# Tuning an antibody Fv against a ribbon-helix-helix protein

The surface this antibody covers is mostly helical, with a short loop between two of the helices, and it mixes aliphatic side chains with acidic and basic ones. It belongs to a putative DNA-binding ribbon-helix-helix protein from Alphaproteobacteria.

Target sequence, possibly one domain of the protein: MIRKHSVSLHGHRTSFSLEDAFYDELKSLAERNGKTLAQQIRIIDDTRRPEVNLSSAIRLAVLANMKDRLSQQGVA

Starting Fv: VH: EVQLVQSGAEVKKPGSSVKVSCKASGVTFTFDYMHWVRQAPGQGLEWIGEIDPENGKTNYNQKFKDRATLTVDKSTSTAYMELSSLRSEDTAVYYCARAKLIYQQLYLLDIWGQGTLVTVSS VL: DIQMTQSPSSVSASVGDRVTITCKASQGIRAALAWYQQKPGKSPKLLIYAGNMLHSGVPSRFSDSGSGTDFTLTISSLQPEDFATYFCQQSYLDPQTFGGGTKVEIK

A model of the two together, with the target as the first chain:
Amino acid sequence: MIRKHSVSLHGHRTSFSLEDAFYDELKSLAERNGKTLAQQIRIIDDTRRPEVNLSSAIRLAVLANMKDRLSQQGVA
Amino acid sequence: EVQLVQSGAEVKKPGSSVKVSCKASGVTFTFDYMHWVRQAPGQGLEWIGEIDPENGKTNYNQKFKDRATLTVDKSTSTAYMELSSLRSEDTAVYYCARAKLIYQQLYLLDIWGQGTLVTVSS
Amino acid sequence: DIQMTQSPSSVSASVGDRVTITCKASQGIRAALAWYQQKPGKSPKLLIYAGNMLHSGVPSRFSDSGSGTDFTLTISSLQPEDFATYFCQQSYLDPQTFGGGTKVEIK
């Protein structure tokens, strides 16, 4: 299910839409990095390329995290 | 661990071409983009372009688009950069570098080859 | 293209000094910036990126700050192995571009 979420980034409220499975993985990414959810979203928003909207950037960050975890399981 | 070993130094005449190789060892070759960067003597770094080794898709700095060709041989884990119509201002050390990116935000050139000096002189 | 302007072009410093290097982008790049160290005759090494994310094995005396257009790299207490040239890099827009470098020399 896609849900709309709201977050404060640099003092501005921003919203994004994300499927529940991706949102859960975003929470896992934040925990893995020792960051709050808001901190993790801020990093993603601050480093994304201009053509990539925040929702897409979050999905791509989740995908990259899952790929990184696969490579760390000791077998390429 | 990932290592990038480049071909040896080359001396070339103006108008000719050079092809520099970059052999990767390690388990992440097909997941990571390969970038090419050059450095003229005593000067800064200049991005030439990148290639996705999985599918061969390239993205070039427009400055080099007509003269540079990036390729990959997956069977040997080797990336190649060819630069044609060489001029004296192409004299530089050419680096390959692995970019760690599937969207953790930046192209991070975290592993670099040792560099290949290409000298273009008459 | 986004121009990255570093200053100073060189700095003379002593071991133990605090060294600050600046990098200015010709347009906003948010925090899409990385810093590299290069010693003579060697390839660059990734140091730090995206606002104090240290690359593996980089000492904590290195820090960065900034967002938008103005960025700094700080070495809090310079060590003998830190005498090198430092480059910033933006990857916000293609073509990716580097600063001109800052050479940190022994005084």
């Amino acid at each position: 299910m896609i849900r709309k979420h709201s977050v404060s980034l640099h003092g501005h409220r921003t919203s994004f839409s994300l499927e529940d499975a991706f949102y859960d993985e975003l929470k896992s990414l934040a925990e893995r990095n020792g960051k709050t959810l808001a901190q993790q979203i801020r990093i993603i928003d601050d480093t994304r390329r201009p053509e990539v909207n925040l929702s897409s950037a979050i999905r791509l960050a989740v995908l990259a995290n899952m790929k990184d975890r696969l490579s760390q399981q000791g077998v390429a | 661990e990932v290592q990038l070993v480049q071909s040896g130094a080359e001396v070339k005449k103006p108008g000719s071409s050079v092809k520099v190789s970059c052999k990767a060892s390690g388990v992440t070759f097909t997941f990571d983009y390969m970038h090419w960067v050059r450095q003229a003597p005593g000067q800064g770094l200049e991005w030439i372009g990148e290639i996705d080794p999985e599918n061969g898709k390239t993205n070039y700095n427009q400055k080099f688009k007509d003269r540079a060709t990036l390729t990959v041989d997956k069977s040997t884990s080797t990336a190649y950069m060819e630069l044609s119509s060489l001029r004296s201002e192409d004299t530089a050390v050419y680096y390959c570098a692995r970019a760690k990116l599937i969207y953790q935000q930046l192209y991070l050139l975290d592993i670099w080859g040792q560099g290949t000096l290409v000298t273009v002189s008459s | 293209d986004i121009q990255m302007t570093q200053s100073p072009s060189s700095v003379s410093a002593s071991v133990g000094d605090r060294v600050t290097i600046t990098c200015k982008a010709s347009q906003g790049i948010r925090a899409a910036l990385a810093w590299y160290q290069q010693k003579p005759g060697k390839s660059p090494k990734l140091l730090i990126y995206a606002g104090n994310m240290l690359h593996s094995g980089v000492p904590s005396r290195f820090s960065d700050s900034g967002s938008g257009t103005d960025f700094t790299l700080t070495i809090s207490s310079l060590q003998p192995e830190d005498f090198a040239t430092y480059f910033c890099q933006q990857s916000y827009l293609d073509p990716q571009t580097f600063g001109g470098g800052t050479k940190v020399e022994i005084k």

Every structure and effect on binding here is a computed estimate, plausible but unmeasured. Numbering runs sequentially along each chain, without an antibody scheme. Binder residues carry VH or VL, and the rest are the target's. Each step modifies the best design so far, called the template.

## CDR-H3 and the central helix

Step 1 changes VH glutamine 104 to threonine in CDR-H3. The starting Fv cannot be placed reliably on the target, so the glutamine has no contacts to assign. The variant is predicted to be strongly affinity-enhancing and becomes the template. The threonine rests against Ile43 and Thr47, where a short, branched side chain probably fits better than a long polar one.

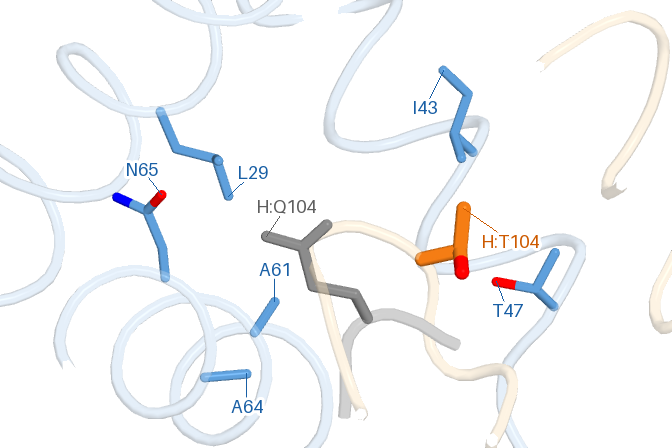
VH glutamine 104 (gray) to threonine (orange), with target residues in blue, including Ile43 and Thr47. In every panel, a dashed line is a polar contact in that particular model; the description keeps to bonds found in a majority of the models.

## The target's loop and neighbouring helices

Step 2 combines VL arginine 30 to lysine with VL leucine 93 to isoleucine. The arginine, in CDR-L1, hydrogen-bonds to the Asp45 backbone and touches Asp46, close to the like-charged Arg48. The leucine, in CDR-L3, meets Pro50. Against the template, the prediction comes out better, and both substitutions are kept. The new residues have the same partners, so contacts do not explain the gain, and neither can be credited alone.

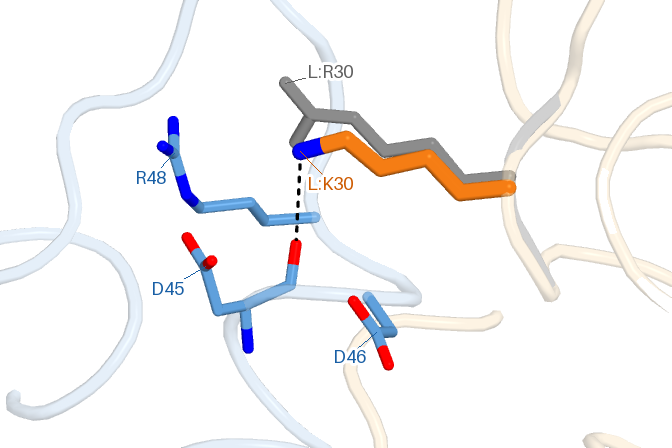
VL arginine 30 to lysine, with target Asp45, Asp46 and Arg48.

Step 3 pairs VH phenylalanine 31 to leucine with VH glutamine 105 to methionine. The phenylalanine, in CDR-H1, lies against Lys67 and Leu70, with a backbone hydrogen bond to Lys67. The glutamine touches Thr47, Arg48 and Ala57, with a backbone bond to Thr47. This binder is a weaker predicted hit than the template. The methionine adds Ile44, Leu60 and Ala61, but the leucine only grazes Lys67. Losing the ring may outweigh the added packing, though the two effects are not separated.

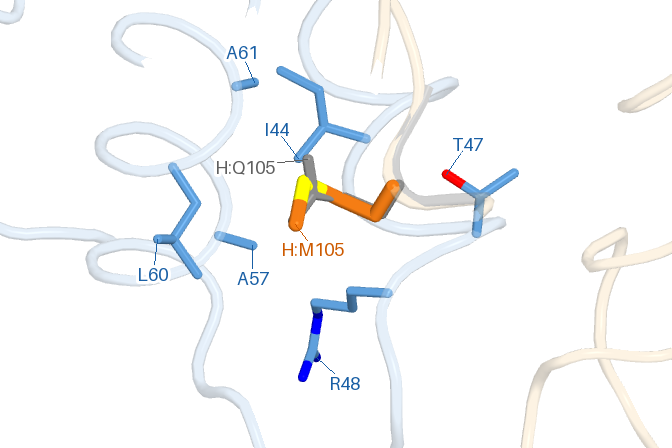
VH glutamine 105 to methionine, with target Ile44, Thr47, Arg48, Ala57, Leu60 and Ala61.

Step 4 takes VL tyrosine 92 to isoleucine, replacing a CDR-L3 ring that lies on Arg49 and Pro50. Once this is done, the binder is expected to grip far more loosely. The isoleucine meets Arg48 and Arg49, with a backbone bond to the latter, but both it and VL Ile93 are now off Pro50. VH Gln105 also loses its bond to Thr47. Although new contacts appear elsewhere, the ring seems to seat this loop better.

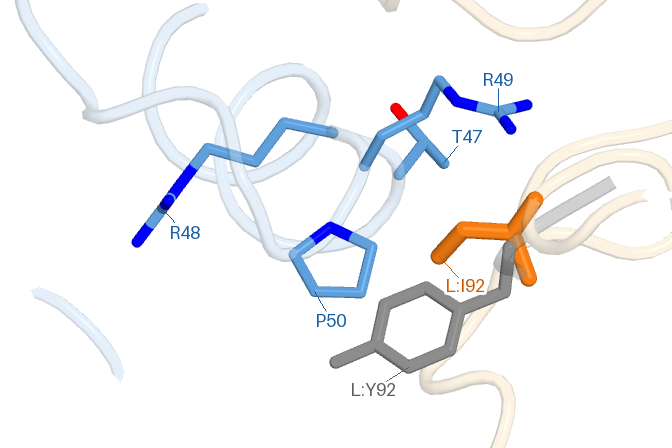
VL tyrosine 92 to isoleucine, with target Thr47 through Pro50.

Step 5 makes VH tyrosine 103 to phenylalanine and VH leucine 106 to glycine, both in CDR-H3. The tyrosine contacts Leu29, Arg32 and Asn33, with a backbone bond to Gln40, while the leucine touches Thr47. With both substitutions in place, the target is engaged worse in the model. The phenylalanine moves to Ile43 and Ile44, the glycine has no consistent partner, and VH Gln105 lets go of Thr47 and Arg48. The loop apparently rearranges, and either change could contribute.

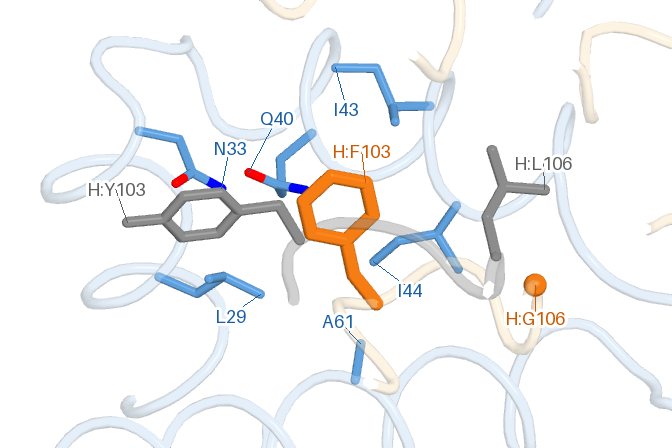
VH tyrosine 103 to phenylalanine and VH leucine 106 to glycine, with the old binder overlaid on the new pose and target residues including Leu29, Asn33, Ile43 and Ile44.

For step 6, consider VL alanine 32 to aspartate with VL tyrosine 92 to methionine. The alanine, in CDR-L1, brushes Asp46 and Thr47, and the tyrosine covers Arg49 and Pro50. The pair tends to worsen predicted binding greatly, leaving no dependable pose. Placing an acid near Asp46 and removing the ring are both plausible causes.

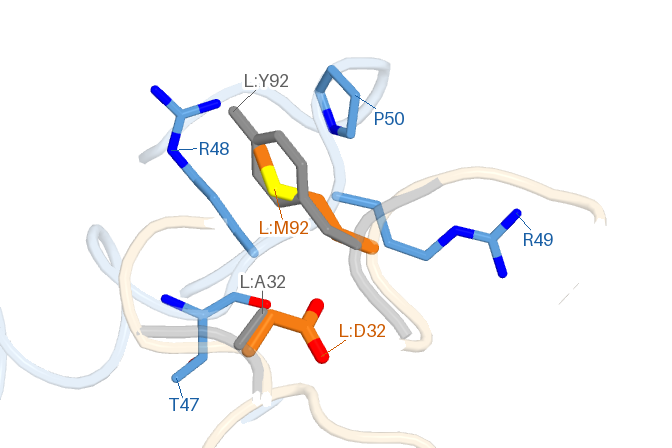
VL alanine 32 to aspartate and VL tyrosine 92 to methionine, with target Thr47 through Pro50.

## VH and the C-terminal helix

Step 7 changes VH phenylalanine 31 to lysine, where the ring meets Lys67 and Leu70. The variant is computed to be sharply affinity-lowering. The lysine reaches Ala76 instead, and VH Gln105 loses Ala57 and its bond to Thr47, although VH Tyr103 gains a bond to Asn33. A positive charge is probably a poor match for a patch made of a leucine and another lysine.

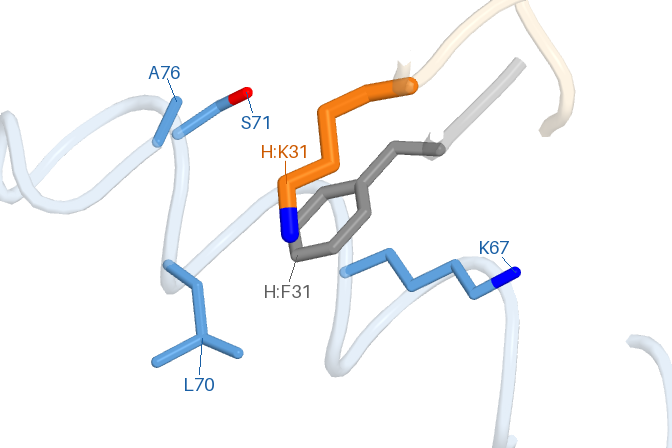
VH phenylalanine 31 to lysine, with target Lys67, Leu70, Ser71 and Ala76.

Step 8 changes VH lysine 100 to arginine in CDR-H3. The lysine lies against Asp68 and forms a salt bridge with it. Compared with the template, modelled binding is better, and the substitution carries forward. Arginine keeps the bridge, and VL Tyr92 picks up Arg48. The broad guanidinium group may meet the carboxylate with better geometry.

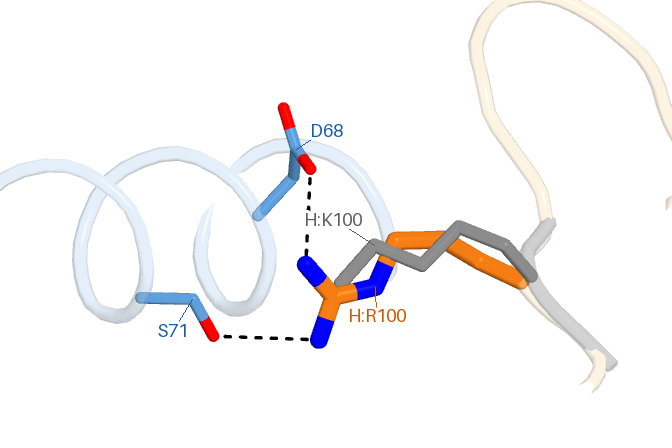
VH lysine 100 to arginine, with target Asp68 and Ser71.

## CDR-H3 and the VL loops across the site

Step 9 combines VH tyrosine 103 to arginine with VL aspartate 94 to asparagine. In this template the tyrosine adds a hydrogen bond to Arg32 to its earlier contacts, and the aspartate, in CDR-L3, forms a salt bridge with Arg49. The result is a weaker hit in the prediction. The arginine retains only Asn33 and the Gln40 backbone bond, while the asparagine reduces the salt bridge to a hydrogen bond. Either loss could be responsible.

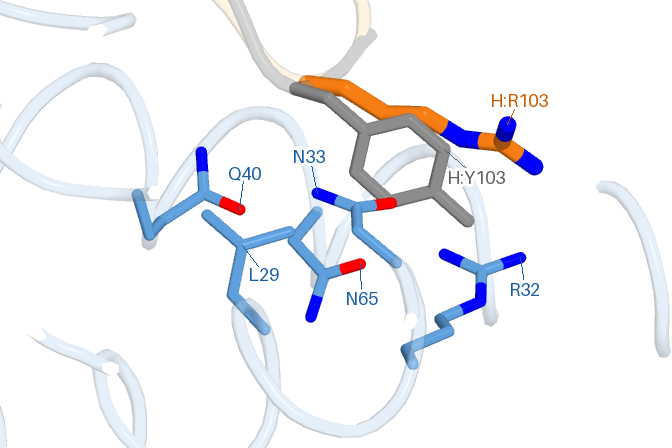
VH tyrosine 103 to arginine, with target residues including Leu29, Arg32, Asn33 and Gln40.

Step 10 takes VH leucine 106 to isoleucine at its contact with Thr47. After this substitution, the expected grip is looser than the template's. The isoleucine still touches Thr47, and VL Ala32 now settles against it too. The contacts offer no clear explanation, though branching next to the backbone may suit the loop less well.

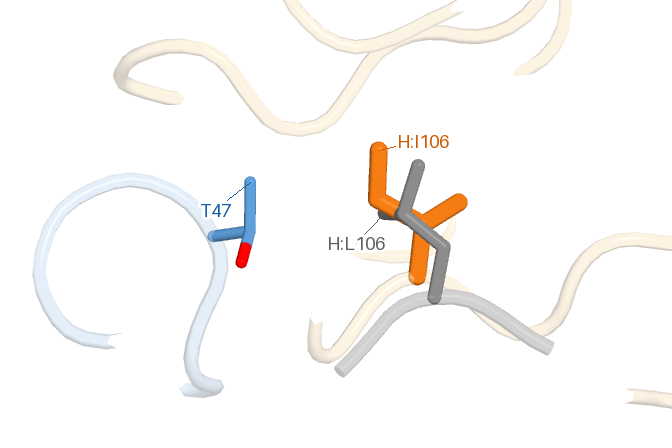
VH leucine 106 to isoleucine, with target Thr47.

Step 11 changes VL alanine 31 to glutamate in CDR-L1. The alanine sits against Asp46, and their backbones share a hydrogen bond. With glutamate in place, predicted engagement is far worse. Both interactions survive, but two negative charges are now neighbours, and VH Tyr103 no longer leans on Arg32. Repulsion is a likely contributor.

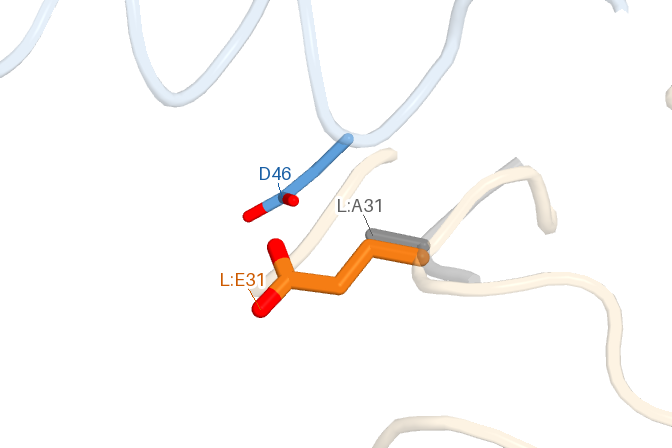
VL alanine 31 to glutamate, with target Asp46.

In step 12, consider VH tyrosine 103 to phenylalanine alone, removing the hydroxyl from a residue that touches Leu29, Arg32 and Asn33 and hydrogen-bonds to Arg32. This tends to weaken modelled binding. The phenylalanine keeps Asn33 and the Gln40 backbone bond but loses Leu29 and Arg32, and VL Tyr92 comes off Arg48. The hydroxyl probably helps position the ring.

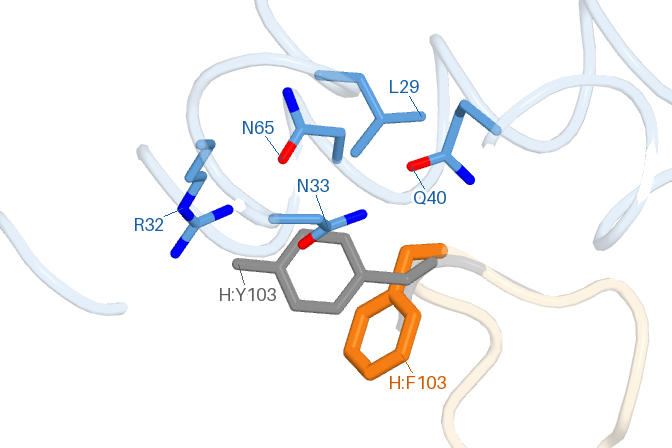
VH tyrosine 103 to phenylalanine, with target residues including Leu29, Arg32, Asn33 and Gln40.

Step 13 changes VL alanine 32 to valine, where the alanine just skims Asp46 and Thr47. The prediction marks this variant as strongly affinity-lowering. The valine presses on Thr47 and VL Tyr92 gains a backbone bond to Arg49. However, VH Thr104 loses Thr47, and VH Tyr103 loses its Arg32 packing and Gln40 bond. The extra bulk seems to crowd CDR-H3 out of position.

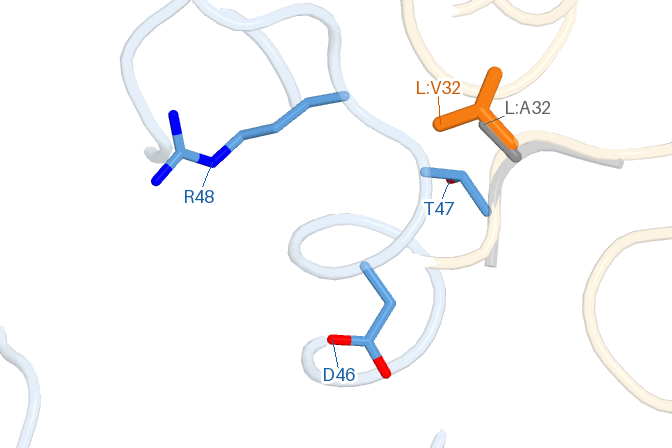
VL alanine 32 to valine, with target Asp46, Thr47 and Arg48.

Step 14 takes VH arginine 100 to glutamine at the salt bridge with Asp68. Set against the template, the computed result is far worse. The glutamine still hydrogen-bonds to Asp68, which suggests that the charge pairing is what matters here.

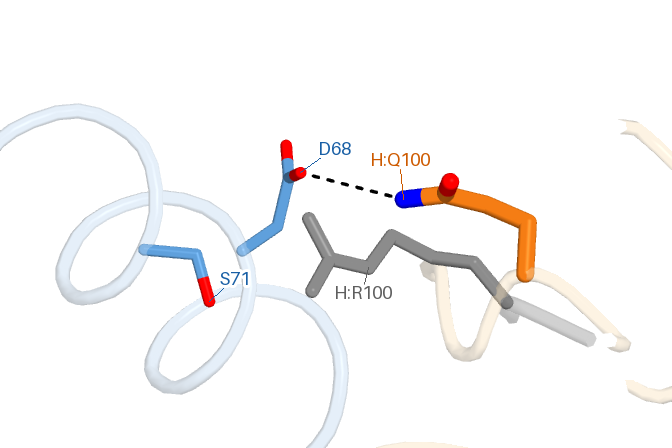
VH arginine 100 to glutamine, with target Asp68 and Ser71.

Step 15 changes VL alanine 31 to lysine, at the close, backbone-bonded contact with Asp46. This binder is predicted to be a weaker hit than the template. The lysine preserves that contact but forms no salt bridge, and VH Tyr103 loses its packing against Arg32, as it does with glutamate here. Since both charges do worse, size probably matters, with an extra penalty for the acid.

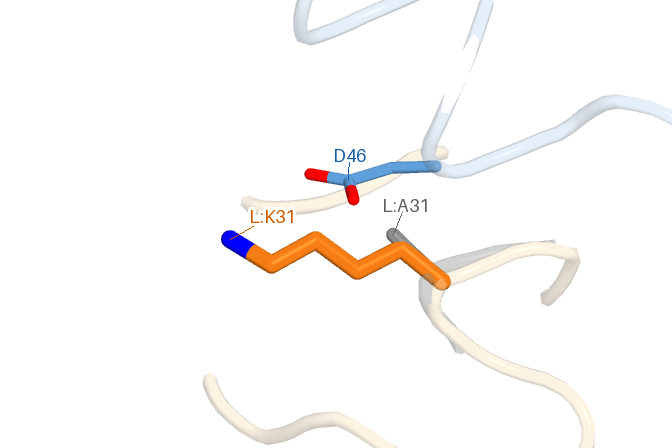
VL alanine 31 to lysine, with target Asp46.

Step 16 takes VH leucine 106 to aspartate, replacing a nonpolar contact with Thr47. Once it is made, the binder is expected to hold the target far less tightly. The pose shifts and the aspartate only grazes Arg49. VL Met53 gains Asn33, but VH Thr104 loses Ile43, and VH Tyr103 loses its Arg32 packing and Gln40 bond. Burying a carboxylate where the leucine sat is probably too costly.

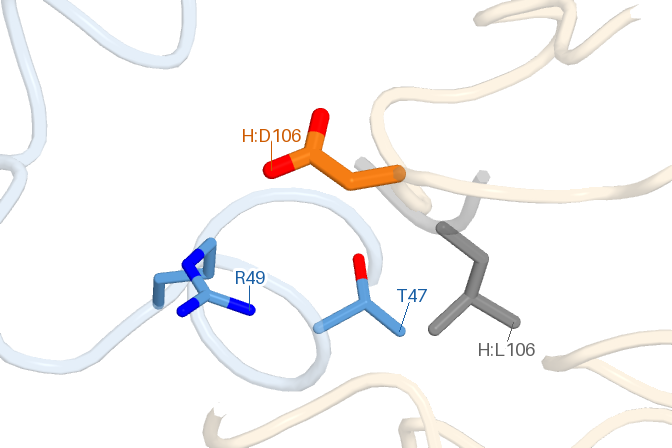
VH leucine 106 to aspartate, with target Thr47 and Arg49.

## The interface as a whole

The best design is the template from step 8, carrying VH Arg100, VH Thr104, VL Lys30 and VL Ile93. Its predicted binding is far better than the start's, and its interface is modelled with moderate confidence.

Its sequence: VH: EVQLVQSGAEVKKPGSSVKVSCKASGVTFTFDYMHWVRQAPGQGLEWIGEIDPENGKTNYNQKFKDRATLTVDKSTSTAYMELSSLRSEDTAVYYCARARLIYTQLYLLDIWGQGTLVTVSS VL: DIQMTQSPSSVSASVGDRVTITCKASQGIKAALAWYQQKPGKSPKLLIYAGNMLHSGVPSRFSDSGSGTDFTLTISSLQPEDFATYFCQQSYIDPQTFGGGTKVEIK

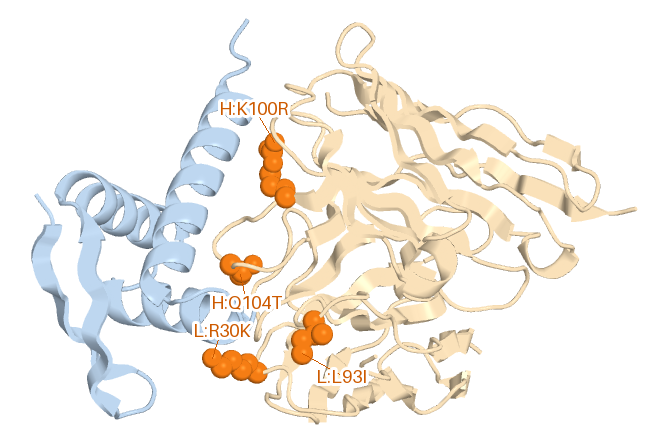
The whole final complex, with the target pale blue, the binder pale orange and side chains that differ from the start as orange spheres.

The predictions favor an interface centred on CDR-H3. That means a positive charge at VH 100, preferably arginine, facing Asp68, and tyrosine at VH 103 against Leu29, Arg32 and Asn33. A compact threonine at VH 104 covers Ile43 and Thr47, while the VH Gln105 backbone and VH Leu106 also hold Thr47.

Around this core, they favor aromatic rings at VH 31, for Lys67 and Leu70, and at VL 92, for the Arg48 to Pro50 loop, with small alanines at VL 31 and VL 32. VL Lys30 and VL Ile93 are supported only as a pair, and the salt bridge from VL Asp94 to Arg49 looks worth keeping, though it is never tested alone.

Avoid bulk at VL 31 and VL 32, acids near Asp46 and Thr47, and a neutral side chain opposite Asp68. Even conservative changes at VH 103 and VH 106 lower predicted binding, and a new contact seems to be worth little if it displaces those of CDR-H3.